# A nanobody against a TACK group DUF1922 domain-containing protein

The target, a DUF1922 domain-containing protein (possibly one domain of it): MEKVFGYVRNMQSYVVIKCPKCKGFLIAETNQKTKICPYCGVRITVNKAEKLAYADNVNEALTILKFLKMKRAEEKRQSH

The starting binder, a nanobody (VHH): QVQLQESGGGLVQAGGSLRLSCAASGTSLSTSLSGWYRQAPGKERELVASIFSEDSIEYADSVKGRFTISRDNAKNTVYLQMNSLKPEDTAVYYCAVAGEPPSSRPFVSMYWGQGTQVTVSS

The two are predicted to dock like this:
């Protein structure tokens, strides 16, 4: 946690979470209360969601999201 | 502790070639999304190339056909072969990895090298 004159900004501003209904990976702001799942439409309470990663900016969060999707696809191939 | 060590940058004339290397420790590149980003003065950092597997490689449009990303899993190293270099390729090049830390459950993180300068003179 970075301390700059009482501001805690851009440090872990984004969280990558798993939708509790459809299990899709999505990005929310870390302090966001709720997020609508972009895949299935369920309202997610962010602080109760399963968290997979934190990122300082949206571009890092998107890269992590890409990685998680590729990793899941790889795991599905290996389970056959 | 994940560490990324870039090498291979330098000064080269336009039309020349350079090969960047990024040796990783503390994470396995064979199970990670890794790649190269660059940032020129006054510009935003941009993706140059990334690799997850031989069948999952991405390039920026500006470098397609000139740059090749590859990975040596035994050496845990990712490479960027840069051919037909242009002055507009001048930037700091950063190695980056999205992957799991080796010792713990399950927060995926983005890791960055310190960067290596590439300067292409006309």
């Amino acid at each position: 946690m970075e301390k700059v004159f009482g501001y805690v900004r851009n440090m872990q501003s984004y969280v990558v979470i798993k939708c509790p209904k459809c299990k899709g990976f999505l990005i929310a702001e870390t302090n966001q209360k709720t997020k609508i799942c972009p895949y299935c439409g369920v309202r997610i309470t962010v602080n109760k969601a399963e968290k997979l990663a934190y990122a300082d900016n949206v571009n890092e969060a998107l890269t992590i999201l890409k990685f998680l999707k590729m990793k899941r696809a790889e795991e599905k191939r290996q389970s056959h | 502790q994940v560490q990324l060590q870039e090498s291979g940058g330098g000064l080269v004339q336009a039309g020349g070639s350079l090969r960047l290397s990024c040796a990783a420790s503390g994470t396995s590149l064979s199970t990670s999304l890794s790649g190269w980003y660059r940032q020129a003065p006054g510009k935003e950092r941009e993706l140059v190339a990334s690799i997850f597997s031989e069948d999952s490689i991405e390039y920026a449009d500006s470098v397609k056909g000139r740059f090749t990303i590859s990975r040596d899993n035994a050496k845990n190293t990712v490479y960027l072969q840069m051919n037909s270099l242009k002055p507009e390729d001048t930037a700091v090049y950063y190695c980056a990895v999205a992957g799991e830390p080796p010792s713990s459950r399950p927060f995926v993180s983005m890791y960055w090298g310190q960067g290596t300068q590439v300067t292409v003179s006309s």

The site comprised a helical stretch of the target, from Glu60 to Arg77, and a neighboring strand, Leu52 to Tyr54, with the loop residue Lys51. On the helical face, nonpolar Ile64, Phe67 and Met70 lay among charged side chains. All three binder CDRs reached target Phe67, while CDR3 also covered the strand.

Residues are numbered sequentially along each chain, not by an antibody scheme. All structures and outcomes were computed, and none was measured in an experiment. Each design was made from the best one so far, called the working design, and compared with it.

## CDR3 and CDR2 along the helical face

The first design carried A98G/S109H in CDR3, and the predicted effect was strongly negative. Binder Ala98 had rested against target Phe67, while Ser109 only grazed target Ile64. The variant could not be placed reliably on the target, so its contacts were unknown. Glycine removes a methyl group and loosens the backbone, and histidine adds bulk; either could have disturbed the loop.

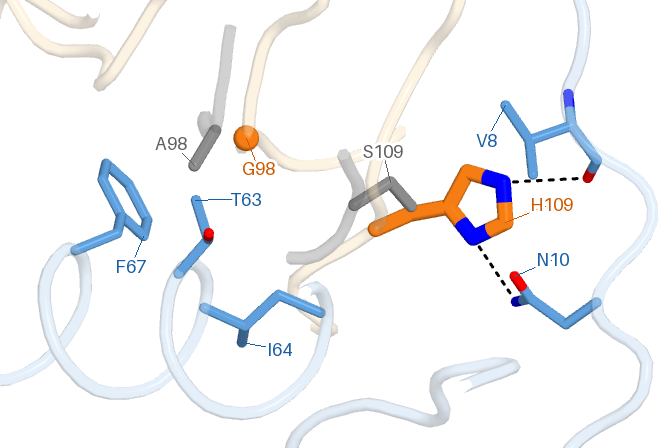
A98G/S109H near target Thr63, Ile64 and Phe67, with old side chains in gray, new ones in orange and target residues in blue. These views use one predicted model apiece and draw its polar contacts as dashes; a bond that most other predictions lack is treated as absent in the text.

V108A, also in CDR3, gave a predicted gain and became the working design. Valine had packed against target Ile64 and Phe67 and formed a backbone-to-backbone hydrogen bond with target Leu52. Alanine kept that bond and the Phe67 contact but no longer reached Ile64. The contacts alone did not explain the gain, though a smaller, unbranched side chain may have let the loop settle more easily between strand and helix.

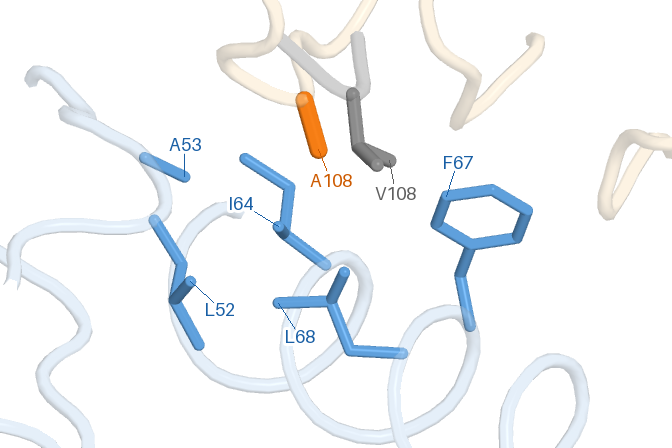
V108A among target Leu52, Ile64, Phe67 and Leu68.

Combining CDR2 and CDR3 changes in S56N/M110L left the prediction essentially unchanged, and neither was kept. Asn56 packed against target Met70, which serine had only brushed. Leu110 met the same target residues as methionine, Glu60, Thr63 and Ile64, as might be expected of a similarly sized nonpolar side chain. Elsewhere, binder Tyr37 gained a hydrogen bond to target Thr63, and binder Ala98 lost a contact with target Ile64.

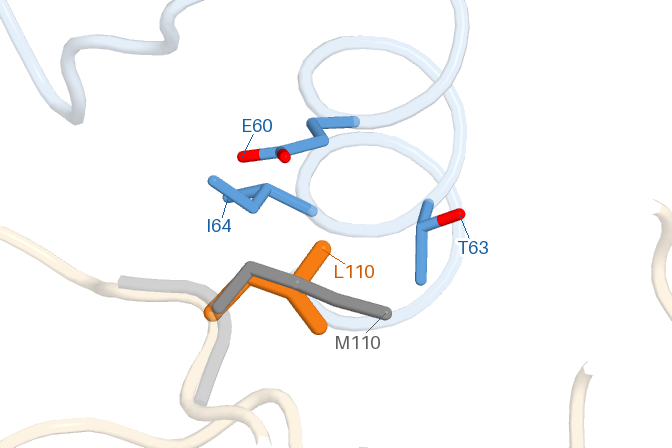
M110L beside target Glu60, Thr63 and Ile64.

With E58L/G99H came a large predicted loss. Glu58 in CDR2 had formed a salt bridge with target Lys66, and Gly99 in CDR3 had lain at the edge of target Phe67. No dependable model of the new complex emerged. Leucine cannot pair with a lysine's charge, and histidine may have crowded the space around position 99, but the two effects could not be separated.

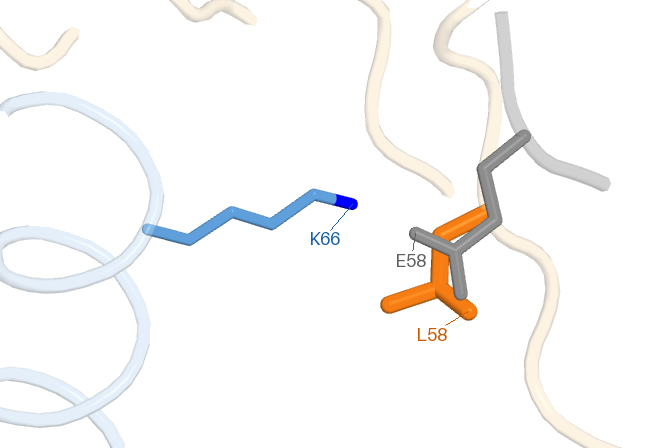
E58L next to target Lys66.

The predicted effect of A98V/M110R, both in CDR3, was negative. Val98 touched target Ile64 and Phe67, as alanine had. Arg110 stayed against target Glu60 and Thr63 and added a salt bridge to Glu60, but gave up methionine's packing against Ile64. Binder Trp112 also lost its hydrogen bond to target Glu60, and binder Leu33 its contact with target Lys66. The new charge pair apparently did not make up for the interactions that disappeared.

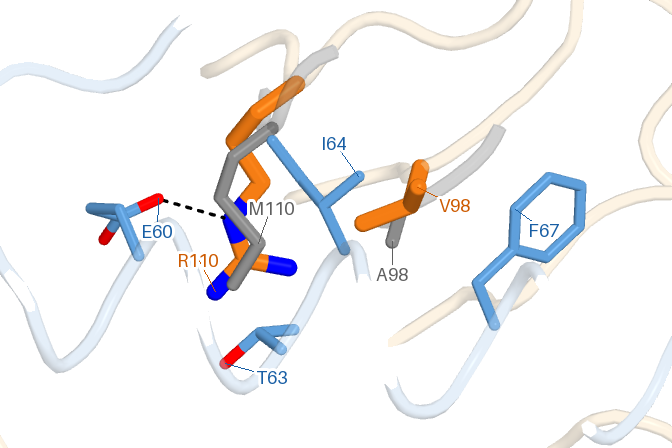
A98V/M110R with target Glu60, Thr63, Ile64 and Phe67.

## The strand and the patch around target Phe67

F52V/P106W/F107E changed one CDR2 and two CDR3 positions, with a strongly negative predicted effect. Binder Phe52 had spanned target Phe67, Met70, Lys71 and Glu74, whereas valine reached only Met70. Binder Phe107 had covered the target from Lys51 to Tyr54. Of that stretch, Glu107 held only Leu52, through packing and a backbone hydrogen bond; it also formed a salt bridge with target Lys71 but approached the like charge of target Glu50.

Trp106 lay across target Lys51, Leu52 and Tyr54, where proline had scarcely met Leu52. The binder shifted as a whole, picking up contacts at target Glu60 and Thr63. Removing both phenylalanines plausibly cost more than the tryptophan and the other new contacts returned.

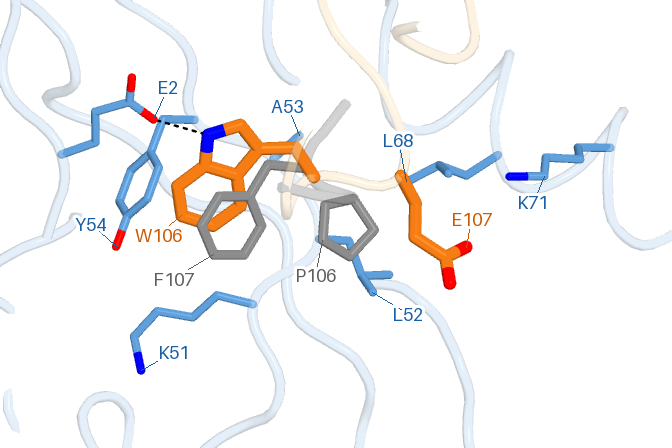
P106W/F107E with target Lys51, Leu52, Ala53, Tyr54 and Lys71.

The single CDR1 change L33T produced a large predicted loss. Leucine had packed against target Lys66 and Phe67, and with threonine the binder's placement was uncertain. A leucine suits both an aromatic ring and the hydrocarbon stem of a lysine. The shorter, more polar threonine probably could not cover that surface.

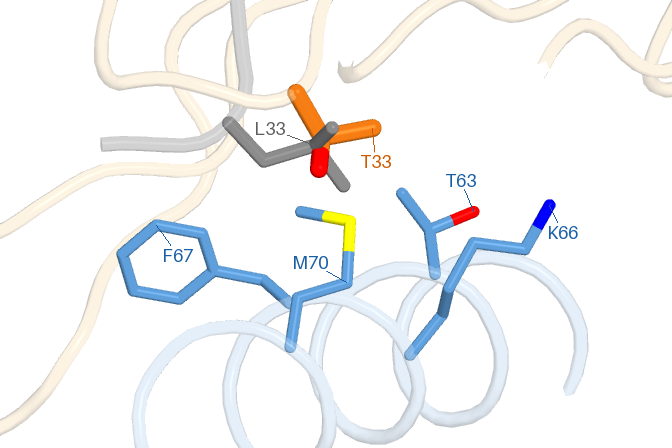
L33T facing target Thr63, Lys66, Phe67 and Met70.

For F52L/P106A, the predicted effect was strongly negative. The design replaced the CDR2 ring that had stretched from target Phe67 to Glu74, along with a CDR3 proline that hardly touched target Leu52. It yielded no trustworthy bound arrangement. Leucine is nonpolar but lacks a ring's broad, flat face, which may have mattered here, although losing the proline could also have loosened CDR3.

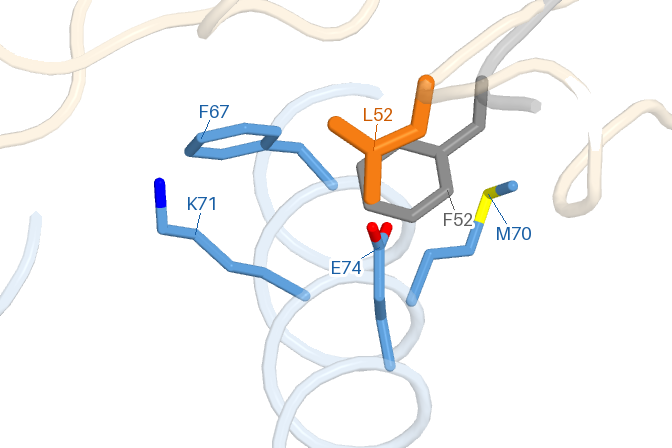
F52L beside target Phe67, Met70, Lys71 and Glu74.

## CDR2 and the helix around target Met70

Three CDR2 changes, F52Y/D55R/S56N, had a positive predicted effect and joined V108A in the working design. Tyr52 preserved phenylalanine's contacts with target Phe67, Met70, Lys71 and Glu74, and Asn56 again packed against Met70 more fully than serine. Asp55 had lacked a steady partner, while Arg55 came near target Arg77, an ordinarily unfavorable pairing. Binder Glu100 also gained packing against target Phe67.

Keeping the ring while adding packing may have helped, but no single change could be credited. S56N had already appeared in a design with no net effect.

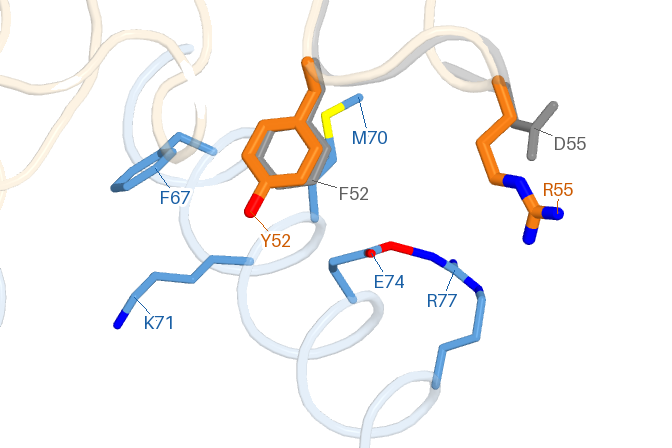
F52Y/D55R with target Phe67, Met70, Lys71, Glu74 and Arg77.

Y52T/G99N/S109R led to a large predicted loss. Binder Tyr52 had lain broadly on the helix, whereas Gly99 and Ser109 in CDR3 had only skimmed target Phe67 and Ile64, respectively. The new complex was too uncertain for its contacts to be read. Threonine probably covered much less of the helix, and the larger CDR3 residues may have added strain.

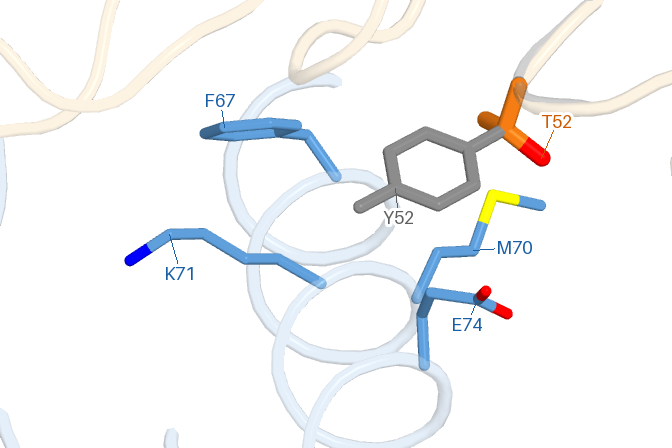
Y52T, with the variant laid onto the earlier design's pose, near target Phe67, Met70, Lys71 and Glu74.

Next came S32I/Y52L, whose predicted effect was strongly negative. Ser32 in CDR1 had made only glancing contact with target Phe67, in contrast to the extensive packing of binder Tyr52. No reliable placement was found. This second loss with leucine at binder position 52 strengthened the case for an aromatic ring, though the bulkier Ile32 could have contributed.

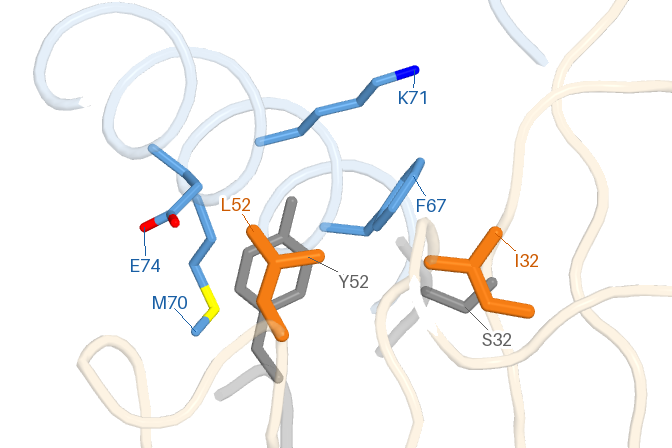
S32I/Y52L around target Phe67, Met70, Lys71 and Glu74.

The design with L33Y/Y52R/S109T, one change in each CDR, showed a large predicted loss. Tyr33 retained leucine's contacts with target Lys66 and Phe67 and added Met70. Arg52 formed a salt bridge with target Glu74 but packed only against Met70, giving up Phe67 and Lys71. Thr109, like serine, just grazed target Ile64.

The binder moved on the target, gaining some contacts while its Ala98 and Phe107 lost target Ile64 and Ala53, respectively. As in the design with M110R, a new salt bridge seemed a poor exchange for established packing.

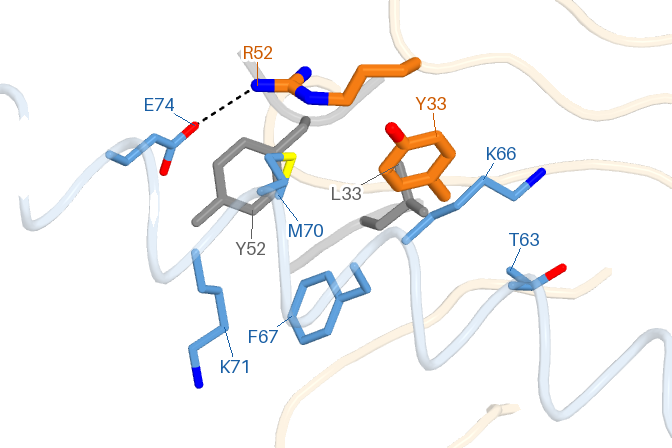
L33Y/Y52R with target Lys66, Phe67, Met70, Lys71 and Glu74.

## The rim near target Phe67, Lys71 and Glu74

G99A/R105P in CDR3 was predicted to be about neutral and was not carried forward. Alanine, like glycine, made only marginal contact with target Phe67, and neither residue at binder position 105 engaged the target steadily. Binder Arg55 gained a salt bridge to target Glu74, while binder Glu100 and Phe107 lost packing against target Lys71 and Ala53, respectively. These differences may have offset one another.

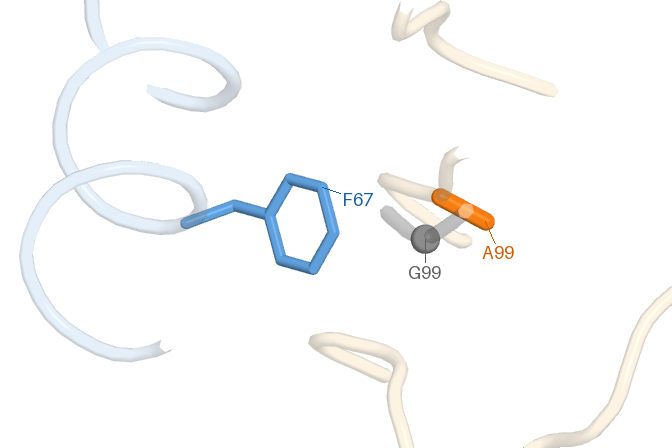
G99A next to target Phe67.

E100L/S109T, also in CDR3, made no appreciable predicted difference, so the working design stood. Leu100 kept glutamate's packing against target Phe67 and Lys71 but could not form its salt bridge to Lys71. Position 109 remained at the fringe of target Ile64, and binder Ala108 gained contact with target Leu68. The salt bridge therefore appeared dispensable, at least when nonpolar packing took its place.

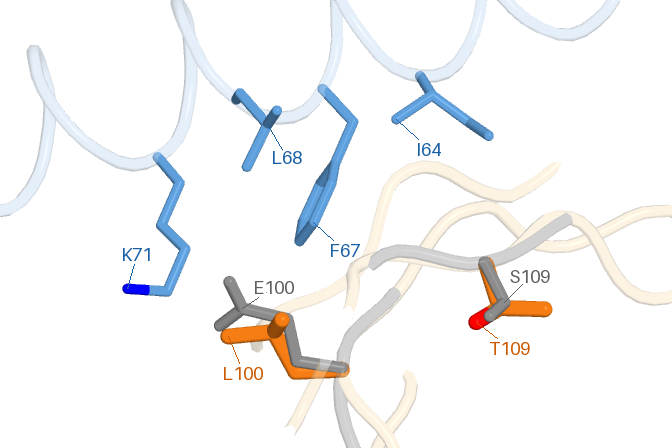
E100L/S109T among target Ile64, Phe67, Leu68 and Lys71.

S53N/G99A brought a predicted gain, and both changes entered the working design. In CDR2, Ser53 had made no steady target contact, whereas the longer Asn53 hydrogen-bonded to target Glu74, a natural partner for an amide. Ala99 still only brushed target Phe67. The other differences matched those of G99A/R105P: binder Arg55 paired with target Glu74, and some packing against target Lys71 and Ala53 was lost. Since that earlier design had been neutral, the asparagine's hydrogen bond was the likeliest source of the gain, although S53N was never tried alone.

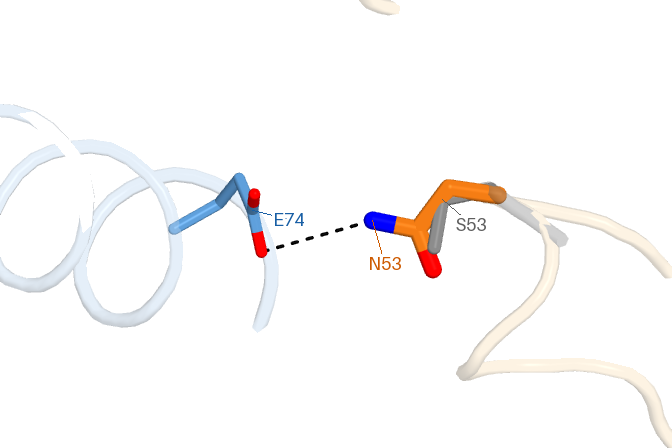
S53N beside target Glu74.

The predicted effect of S32N/S109I, in CDR1 and CDR3, was strongly negative. Asn32 touched target Phe67 as lightly as serine had, while Ile109 had no steady contact in place of serine's slight one with target Ile64. Binder Tyr37 gained a hydrogen bond to target Thr63, but binder Asn53 lost its bond to target Glu74. The local contacts did not account for so large a loss, which may have reflected altered loop shapes.

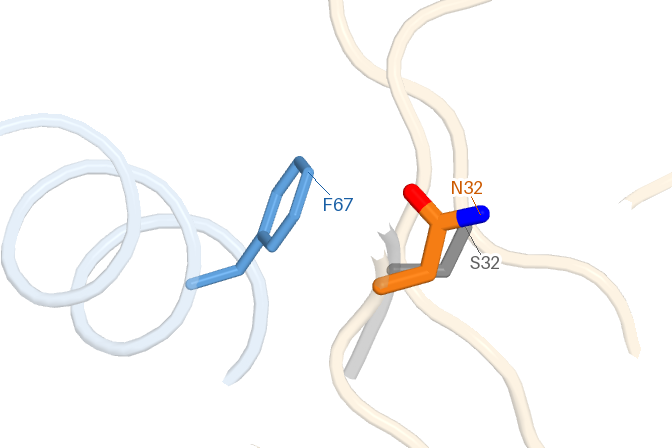
S32N near target Phe67.

## The whole interface

The best design overall carried F52Y/S53N/D55R/S56N/G99A/V108A. It showed a large predicted gain over the starting nanobody, and its interface was modelled with confidence.

Its sequence: QVQLQESGGGLVQAGGSLRLSCAASGTSLSTSLSGWYRQAPGKERELVASIYNERNIEYADSVKGRFTISRDNAKNTVYLQMNSLKPEDTAVYYCAVAAEPPSSRPFASMYWGQGTQVTVSS

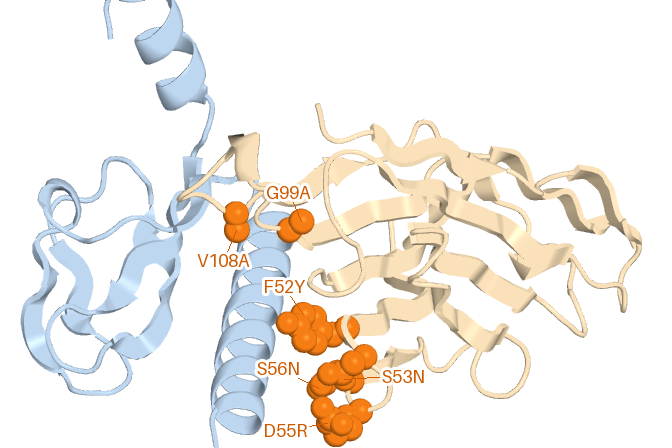
The final complex, with the target in pale blue, the binder in pale orange and the side chains that differ from the start as orange spheres.

The predictions favored a binder that surrounded target Phe67 and its helical neighbors with well-fitted nonpolar side chains. That meant leucine at binder position 33, phenylalanine or tyrosine at 52, small alanines at 98 and 108, and methionine or leucine at 110. Only the preferences at 33 and 108 rested on single changes. On the strand, the favored designs kept binder Phe107 against target Lys51, Leu52 and Tyr54, along with the backbone hydrogen bond from binder position 108 to target Leu52.

Around that core, they favored polar partners for the target's charges: binder Asn53 and Arg55 for Glu74, binder Glu58 for Lys66, and binder Trp112 for Glu60. Binder Asn56 added packing against target Met70, and binder position 100 accepted either glutamate or leucine.

The predictions argued against removing the ring at binder position 52, putting a short polar residue at 33, or trading core packing for a salt bridge. Larger residues at the lightly contacting binder positions 32, 99 and 109 also accompanied large losses, always alongside other changes, so the safer choices were serine at 32, glycine or alanine at 99, and serine or threonine at 109.